An antibody Fv against a DUF4031 domain-containing protein from Micrococcales

The surface this antibody covers takes in the target's N-terminus, a helix with acidic and aromatic side chains, and a loop that runs between two other helices. Here are the two partners.

Target: MTVYVDNAYIPAKVRSGSFVHDSRWCHMTADSTEELITFAVGLGLQPKYIQHRGTWKEHFDVTESKRRLAVTKGAVEVSYRDHVMAMAQRRTTDSGTKDKKSVEPQTPQ

Starting Fv: VH: QVQLVQSGPEVKKPGTSMKISCKASGFTFTNYIIQWVRQARGQRLEWIGWITIKYGSTNYAQKFQERVTITRDMSTSTAYMELSSLRSEDTAVYYCAAGERFRVDMAYWGQGTLVTVSS VL: DIQMTQSPSSLSASVGDRVTITCRASQSVFKKLNWYQQKPGRAPKLLIYAASNLQSGVPSRFSGSGSGTDFTLTISSLQPEDFATYYCQQGFLAPLTFGQGTKLEIK

Backbone model:
């Protein structure tokens, strides 16, 4: 465990057709790329919106409503500061070794 | 070194509420999560929910959502779990457990509190 | 909810035996799998966290392995104090869920 959501609440404007909507965004991370994507899909997020995949900065941006759902599903709420500390402790390489697990299925017998 | 000490056993009638305390001591960290788990005789452990000490945020299993309240008092290092509208099937040993929030495991356990619900 | 199924439900063994207990999840929990030991009348004790990490103070004869849906707890050389019930628990999704337990008895 495992999935974290912070309290960044970064303001952003989101265009939907001819309308612009105000929103606030937080970050969601996990211990591995596969866990993060699986959890995010369970919230209705598309995998393609992952940010910084394969690096220690890897996350999804989540709206306030998706953040609340994540907490219900078992994400742990953390401050933005503590979240940055947790992300820094998580180690991934830029060589893509971590992504190899997610794109090269290996079937043990 | 974390130690969790729970309040004593309770005998309750159906329809009433119970509230168990869990006093923590020996903390070297302020960022613990307190979880609550119960075990009926001869049955598996069942997760009820948790509270983050730092933020006071809670997560409850859906089964208990309408009846459970988990709180904490940071000044006394004590967490509480209250279960209302008790039924005979709520008879169980109730445990509090603690872990660091970035592991979110149940590394330290209270001694358990037997709650018996009977007419 | 993620269902956790242990096998066997009970096991008889002698001191010095190698014991294995398995746990299967109804969907992938990655490595978010913990093992606990519980003796009668006592609280559970954490043995293994994150599938394979030995909790501080736990003897090295305990080990865990697995990822995804299939996990194993192994006791390499059974000691008298190891007769207990063992539970697995997944920590990937709320609600957190436990296996039904495996009772390890003296033969």
């Amino acid at each position: 465990m495992t999935v974290y959501v912070d309290n960044a609440y970064i303001p952003a404007k989101v265009r939907s057709g001819s309308f612009v909507h105000d929103s606030r965004w937080c970050h969601m991370t996990a211990d591995s790329t596969e866990e993060l994507i699986t959890f995010a899909v369970g919230l209705g997020l598309q995998p393609k919106y992952i940010q910084h995949r394969g690096t220690w900065k890897e996350h999804f941006d989540v709206t306030e409503s998706k953040r609340r759902l994540a907490v219900t599903k078992g994400a742990v709420e953390v401050s933005y500061r503590d979240h940055v500390m947790a992300m820094a402790q998580r180690r991934t390489t830029d060589s893509g070794t971590k992504d190899k697990k997610s794109v090269e299925p290996q079937t043990p017998q | 070194q974390v130690q969790l000490v729970q309040s004593g056993p309770e005998v309750k009638k159906p329809g009433t509420s119970m509230k168990i305390s869990c006093k923590a001591s020996g903390f070297t960290f302020t960022n613990y999560i307190i979880q609550w788990v119960r075990q009926a005789r001869g049955q598996r452990l069942e997760w009820i929910g948790w509270i983050t000490i730092k933020y006071g945020s809670t997560n409850y299993a859906q089964k208990f959502q309408e009846r459970v309240t988990i709180t904490r008092d940071m000044s006394t290092s004590t967490a509480y779990m209250e279960l209302s509208s008790l039924r005979s099937e709520d008879t169980a040993v109730y445990y509090c457990a603690a872990g660091e929030r970035f592991r979110v495991d149940m590394a330290y356990w209270g001694q358990g509190t037997l709650v018996t619900v009977s007419s | 909810d993620i269902q956790m199924t242990q096998s066997p439900s009970s096991l008889s063994a002698s001191v010095g035996d190698r014991v294995t207990i398995t746990c299967r999840a109804s969907q992938s929990v990655f490595k978010k799998l913990n093992w606990y030991q519980q003796k009668p009348g006592r609280a559970p004790k954490l043995l293994i966290y994150a599938a394979s990490n030995l909790q501080s103070g736990v003897p090295s004869r305990f080990s865990g392995s697995g990822s995804g849906t299939d996990f194993t707890l192994t006791i390499s050389s059974l000691q008298p104090e190891d007769f207990a019930t063992y539970y697995c628990q997944q920590g990937f999704l709320a609600p957190l869920t436990f296996g039904q337990g495996t009772k390890l008895e003296i033969k």

Binder residues carry HC or LC, for heavy or light chain, and are numbered sequentially along each chain; all other residues are the target's. The HC lies along V71 to A86, while the LC covers D31 to F39 and reaches K73. All structures and changes in binding here are computed, with none measured in the lab. We compare each design with the incumbent, the best so far.

1. We begin with HC N59E and LC F92L, which the calculation strongly disfavors. In the incumbent, HC N59 hydrogen-bonds to the V71 backbone, and LC F92 rests against E35, T38 and F39. The new design has no reliable pose, so we cannot tell which substitution is responsible.

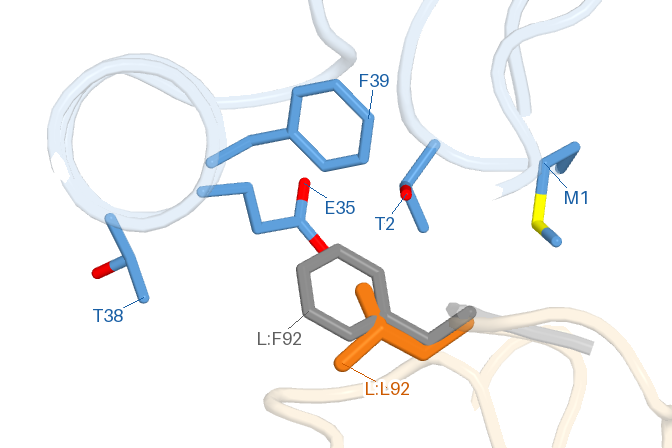
LC F92L near target E35, T38 and F39, with the old side chain in gray, the new one in orange and target residues in blue. Only one of the repeated predictions is pictured each time, with dashes for its possible hydrogen bonds; the description keeps to bonds found in a majority of the models.

2. With HC S57H and LC K32S, the Fv is predicted to bind more weakly. The histidine touches E77 but lacks the old hydrogen bond. LC K32 forms salt bridges with D31 and E35, whereas serine reaches only M1. HC R103 picks up a bridge to D31, yet losing the lysine from this acidic patch is plausibly costly.

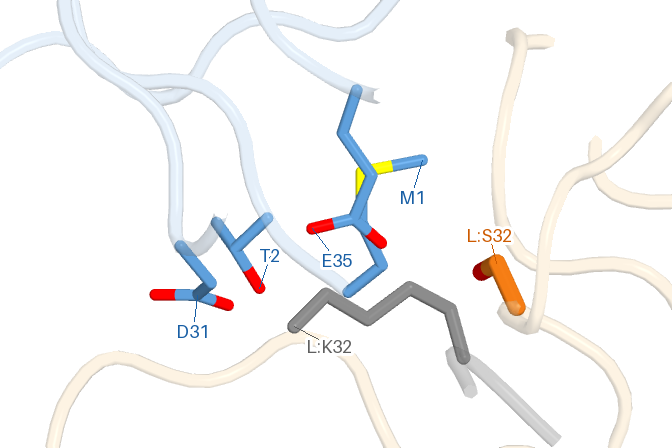
LC K32S, shown with target M1, T2, D31 and E35.

3. For HC S57G with LC K32D, the predicted effect is strongly negative. No dependable pose emerges. Glycine cannot make the side-chain bond to E77, and aspartate would bring a negative charge toward D31 and E35, so repulsion is a reasonable suspicion.

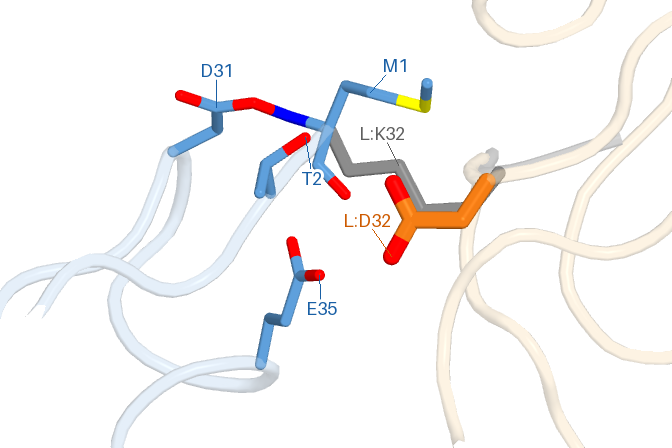
LC K32D beside target M1, T2, D31 and E35.

4. Next come HC F102G and LC A94V, predicted to be deleterious. Glycine gives up the phenylalanine's contacts with Y4, V78, D82 and A86. The valine touches K73 and G74 but loses the alanine's backbone hydrogen bond to K73, and LC F92 parts from F39. Either side could account for the decline.

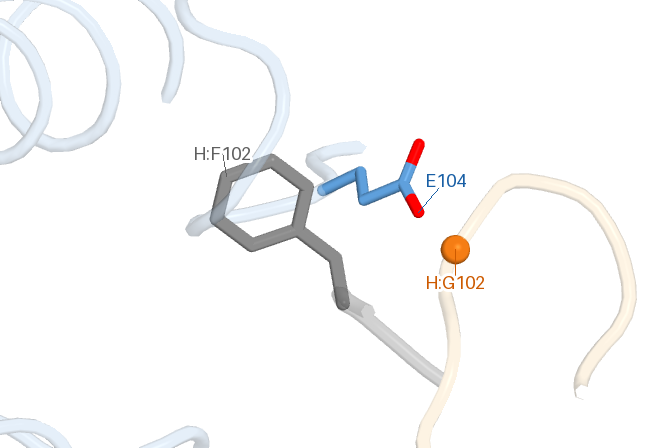
HC F102G, with the old binder overlaid on the new pose and target E104 drawn.

5. Pairing HC Y55S with LC A94V is disfavored by the calculation. HC Y55 lies along E77, V78 and S79 and hydrogen-bonds to S79 and D82; serine merely grazes E77. The valine again costs the K73 backbone bond and the LC F92 contact with F39, hinting that extra bulk disturbs this LC loop.

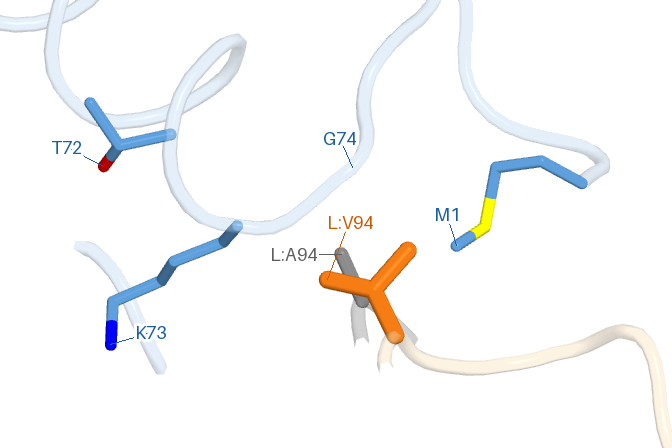
LC A94V next to target T72, K73 and G74.

6. The design with HC N59Y and LC K32R is predicted to bind far more weakly. Its pose is too uncertain to read. Arginine keeps the charge that faces D31 and E35, but changes its shape, while tyrosine is much bulkier than the asparagine at V71. Keeping that charge does not suffice for this pair.

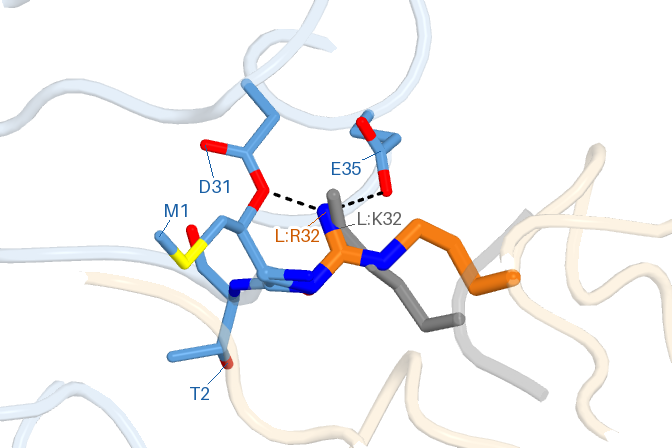
LC K32R with target M1, T2, D31 and E35.

7. HC N59T together with LC F30K has a large negative predicted effect. These replace the asparagine bonded to V71 and the ring lying across E34, E35 and T38. A lysine might seem suited to those glutamates, but without a credible pose we have no contacts to explain the result.

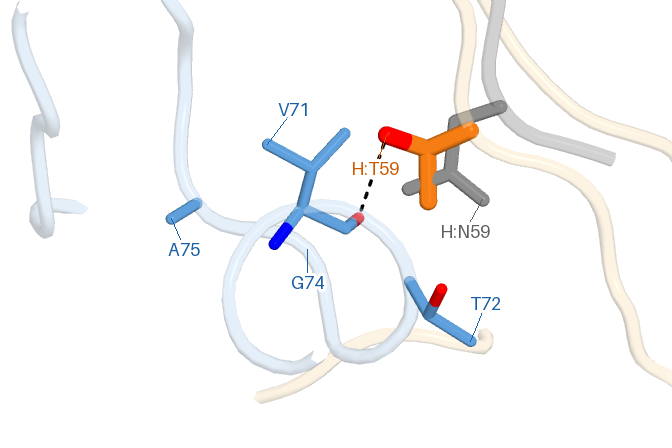
HC N59T near target V71, T72, G74 and A75.

8. Two lysines, HC Y55K and LC A94K, are predicted to be highly deleterious. HC K55 still touches E77 and V78, but loses the tyrosine's hydrogen bonds and sits near the like-charged R67. LC K94 trades the K73 backbone bond for one to the T72 backbone, and LC F92 again leaves F39. Repulsion may compound the lost contacts.

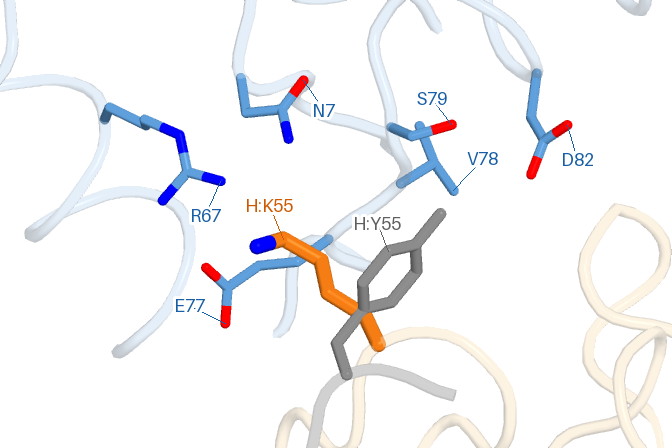
HC Y55K among target R67, E77, V78, S79 and D82.

9. Now take LC F30L and LC L96N, which are predicted to be neutral. Leucine covers E34, E35 and T38 just as phenylalanine does, suggesting that an aromatic ring is optional there. LC L96 has only a glancing contact with M1 to lose. Notice that the salt bridge from HC R101 to D82 also disappears, with no net penalty.

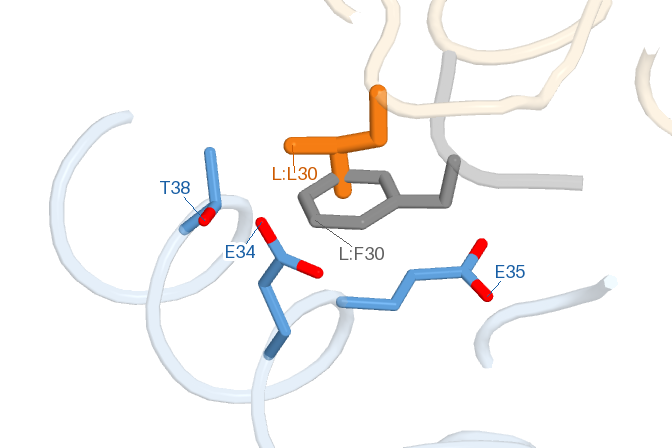
LC F30L against target E34, E35 and T38.

10. With HC S57N and HC R101F, the Fv is predicted to bind more tightly. HC N57 rests on E77 without the serine's hydrogen bond. HC F101 exchanges the D82 salt bridge for packing on V76 and V78, and LC G91 gains a backbone bond to M1. Covering those valines may be worth more than the charge pair, though the substitutions are not separated. Both carry forward in the new incumbent.

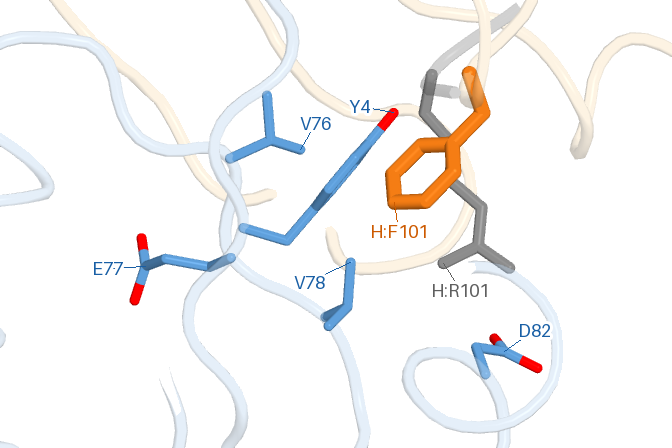
HC R101F with target Y4, V76, V78 and D82.

11. The calculation disfavors HC Y55P combined with LC G91R. The pose moves, and proline only brushes E77, leaving the tyrosine's hydrogen bonds unmade. LC R91 lacks the glycine's backbone bond to M1, and HC K54 loses its salt bridge to D82. Removing the tyrosine may loosen this whole edge.

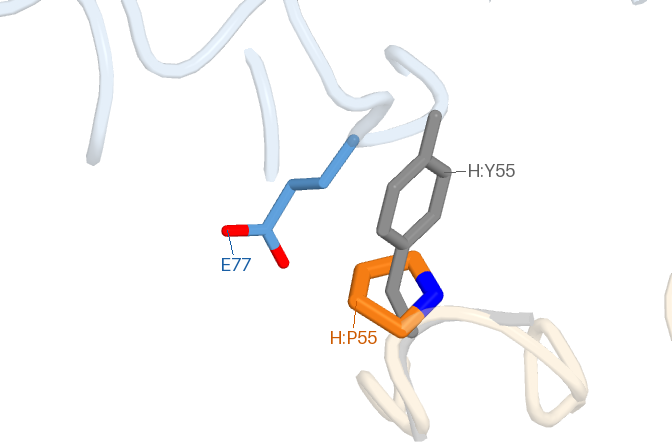
HC Y55P near target E77, with the old binder overlaid on the new pose.

12. For HC T52V and HC Y55N, the predicted effect is negative. HC position 52 only skims V76 with either side chain. HC N55 bonds to the E77 backbone but gives up V78, S79 and D82, which makes the missing tyrosine the likelier cause.

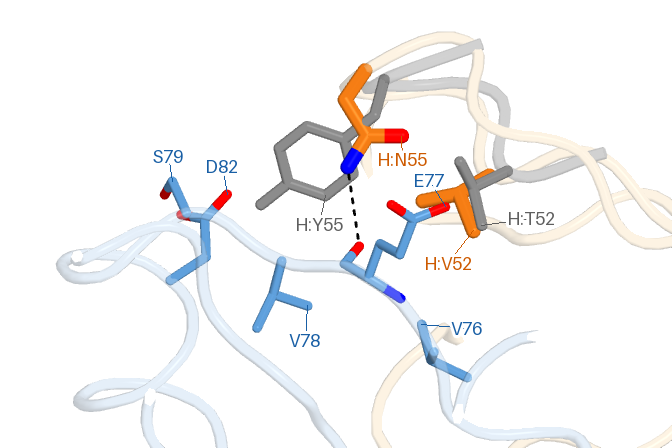
HC Y55N and HC T52V beside target V76, E77, V78, S79 and D82.

13. HC N59V with LC G91R leaves predicted binding about unchanged. Valine packs against V71 in place of the hydrogen bond, and this time the arginine bonds to the M1 backbone. So the asparagine's bond appears dispensable here, and suspicion in design 11 falls more on the proline. The incumbent stays.

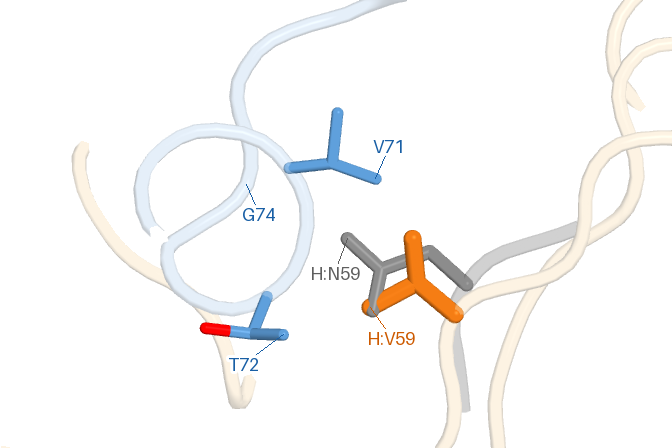
HC N59V near target V71, T72 and G74.

14. LC F30N and LC K32Y are strongly disfavored by the calculation. No trustworthy pose is found. Together they remove the nonpolar cover on E34, E35 and T38 and the charge paired with D31 and E35, which probably leaves the LC little hold on this helix.

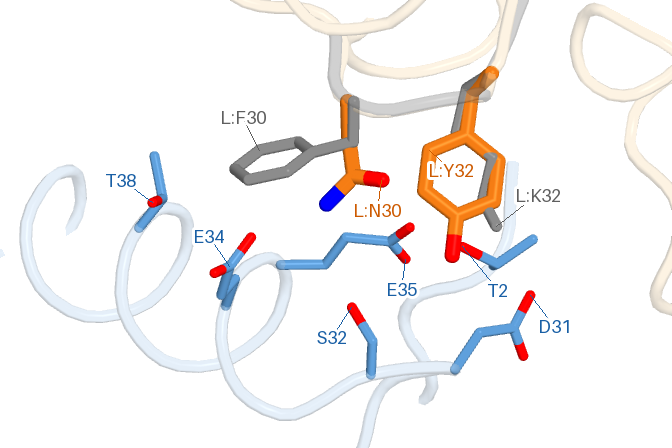
LC K32Y and LC F30N overlaid on the earlier design's pose, with target D31, E34, E35 and T38.

15. The pair HC F101L and HC R103V is predicted to be beneficial. Leucine keeps V78 but lets go of V76, and valine makes no stable contact where arginine only grazed M1. LC F92 gains T2, while HC Y55 loses its bond to the S79 side chain. These contacts do not clearly explain the gain. This design becomes the incumbent, with both substitutions kept.

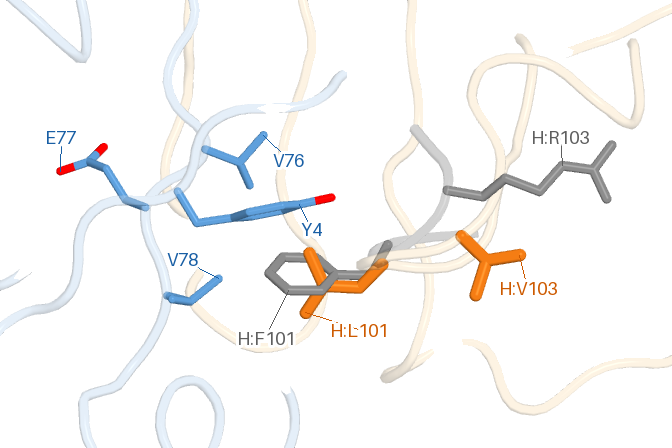
HC F101L and HC R103V with target Y4, V76, E77 and V78.

16. With HC Y55R and LC K32Q, the Fv is predicted to bind much more weakly. It settles into a different position. HC R55 leaves the E77 to D82 stretch and just reaches T2 and Y4, while LC Q32 abandons D31 and E35 for G42, L69 and K73. Each chain seems to have lost an anchor.

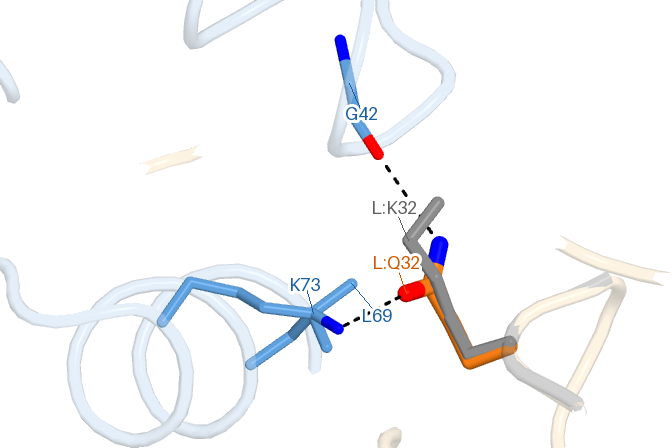
LC K32Q near target G42, L69 and K73, with the old binder overlaid on the new pose.

17. HC N57S with HC F102G is predicted to be neutral. Serine still touches E77, but glycine keeps only a faint contact with Y4. The pose shifts, and HC Y55 loses E77 and its bond to the S79 backbone. The contacts do not explain why this costs so little, but the ring at HC 102 appears less necessary than design 4 might suggest. The incumbent stands.

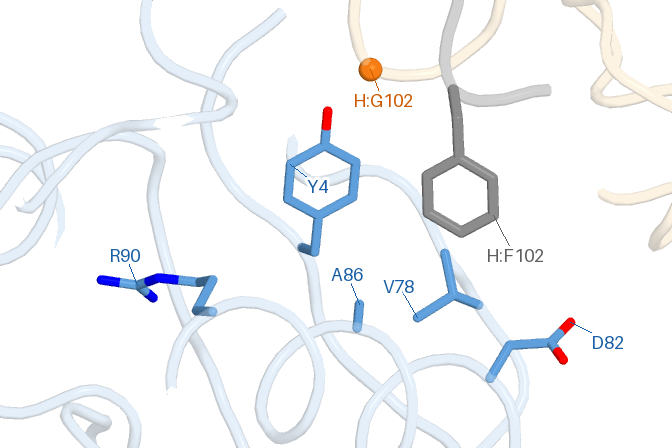
HC F102G with target Y4, V78, D82, A86 and R90.

The best overall is design 15, which differs from the start by HC S57N, HC R101L and HC R103V. It is predicted to bind far more tightly than the starting Fv, with a confidently modelled interface.

Final Fv: VH: QVQLVQSGPEVKKPGTSMKISCKASGFTFTNYIIQWVRQARGQRLEWIGWITIKYGNTNYAQKFQERVTITRDMSTSTAYMELSSLRSEDTAVYYCAAGELFVVDMAYWGQGTLVTVSS VL: DIQMTQSPSSLSASVGDRVTITCRASQSVFKKLNWYQQKPGRAPKLLIYAASNLQSGVPSRFSGSGSGTDFTLTISSLQPEDFATYYCQQGFLAPLTFGQGTKLEIK

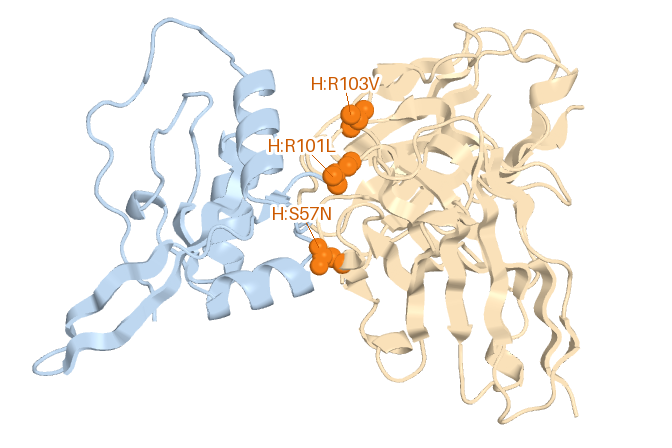
The whole final complex, with the target in pale blue, the binder in pale orange and the side chains that differ from the start as orange spheres.

So what does this target want? Because the substitutions come in pairs, any single assignment is an inference. The predictions favor tyrosine at HC 55, packing along E77 to S79 and bonding to S79 and D82, and lysine at LC 32, paired with D31 and E35. Every design replacing either falls behind. They also favor a nonpolar side chain at HC 101 against V78, with leucine there and valine at HC 103 the best combination tried.

On the LC, the predictions favor phenylalanine or leucine at position 30 over the acidic helix, and a small alanine at 94, where the backbone meets K73. The best design also keeps LC F92 on F39 and HC W50 on M1, G74 and V76. HC 59 accepts asparagine or valine, and HC 57 and 102 show some latitude. What the predictions argue against is losing the tyrosine or the lysine, adding bulk at LC 94, and bringing like charges toward D31, E35 or R67.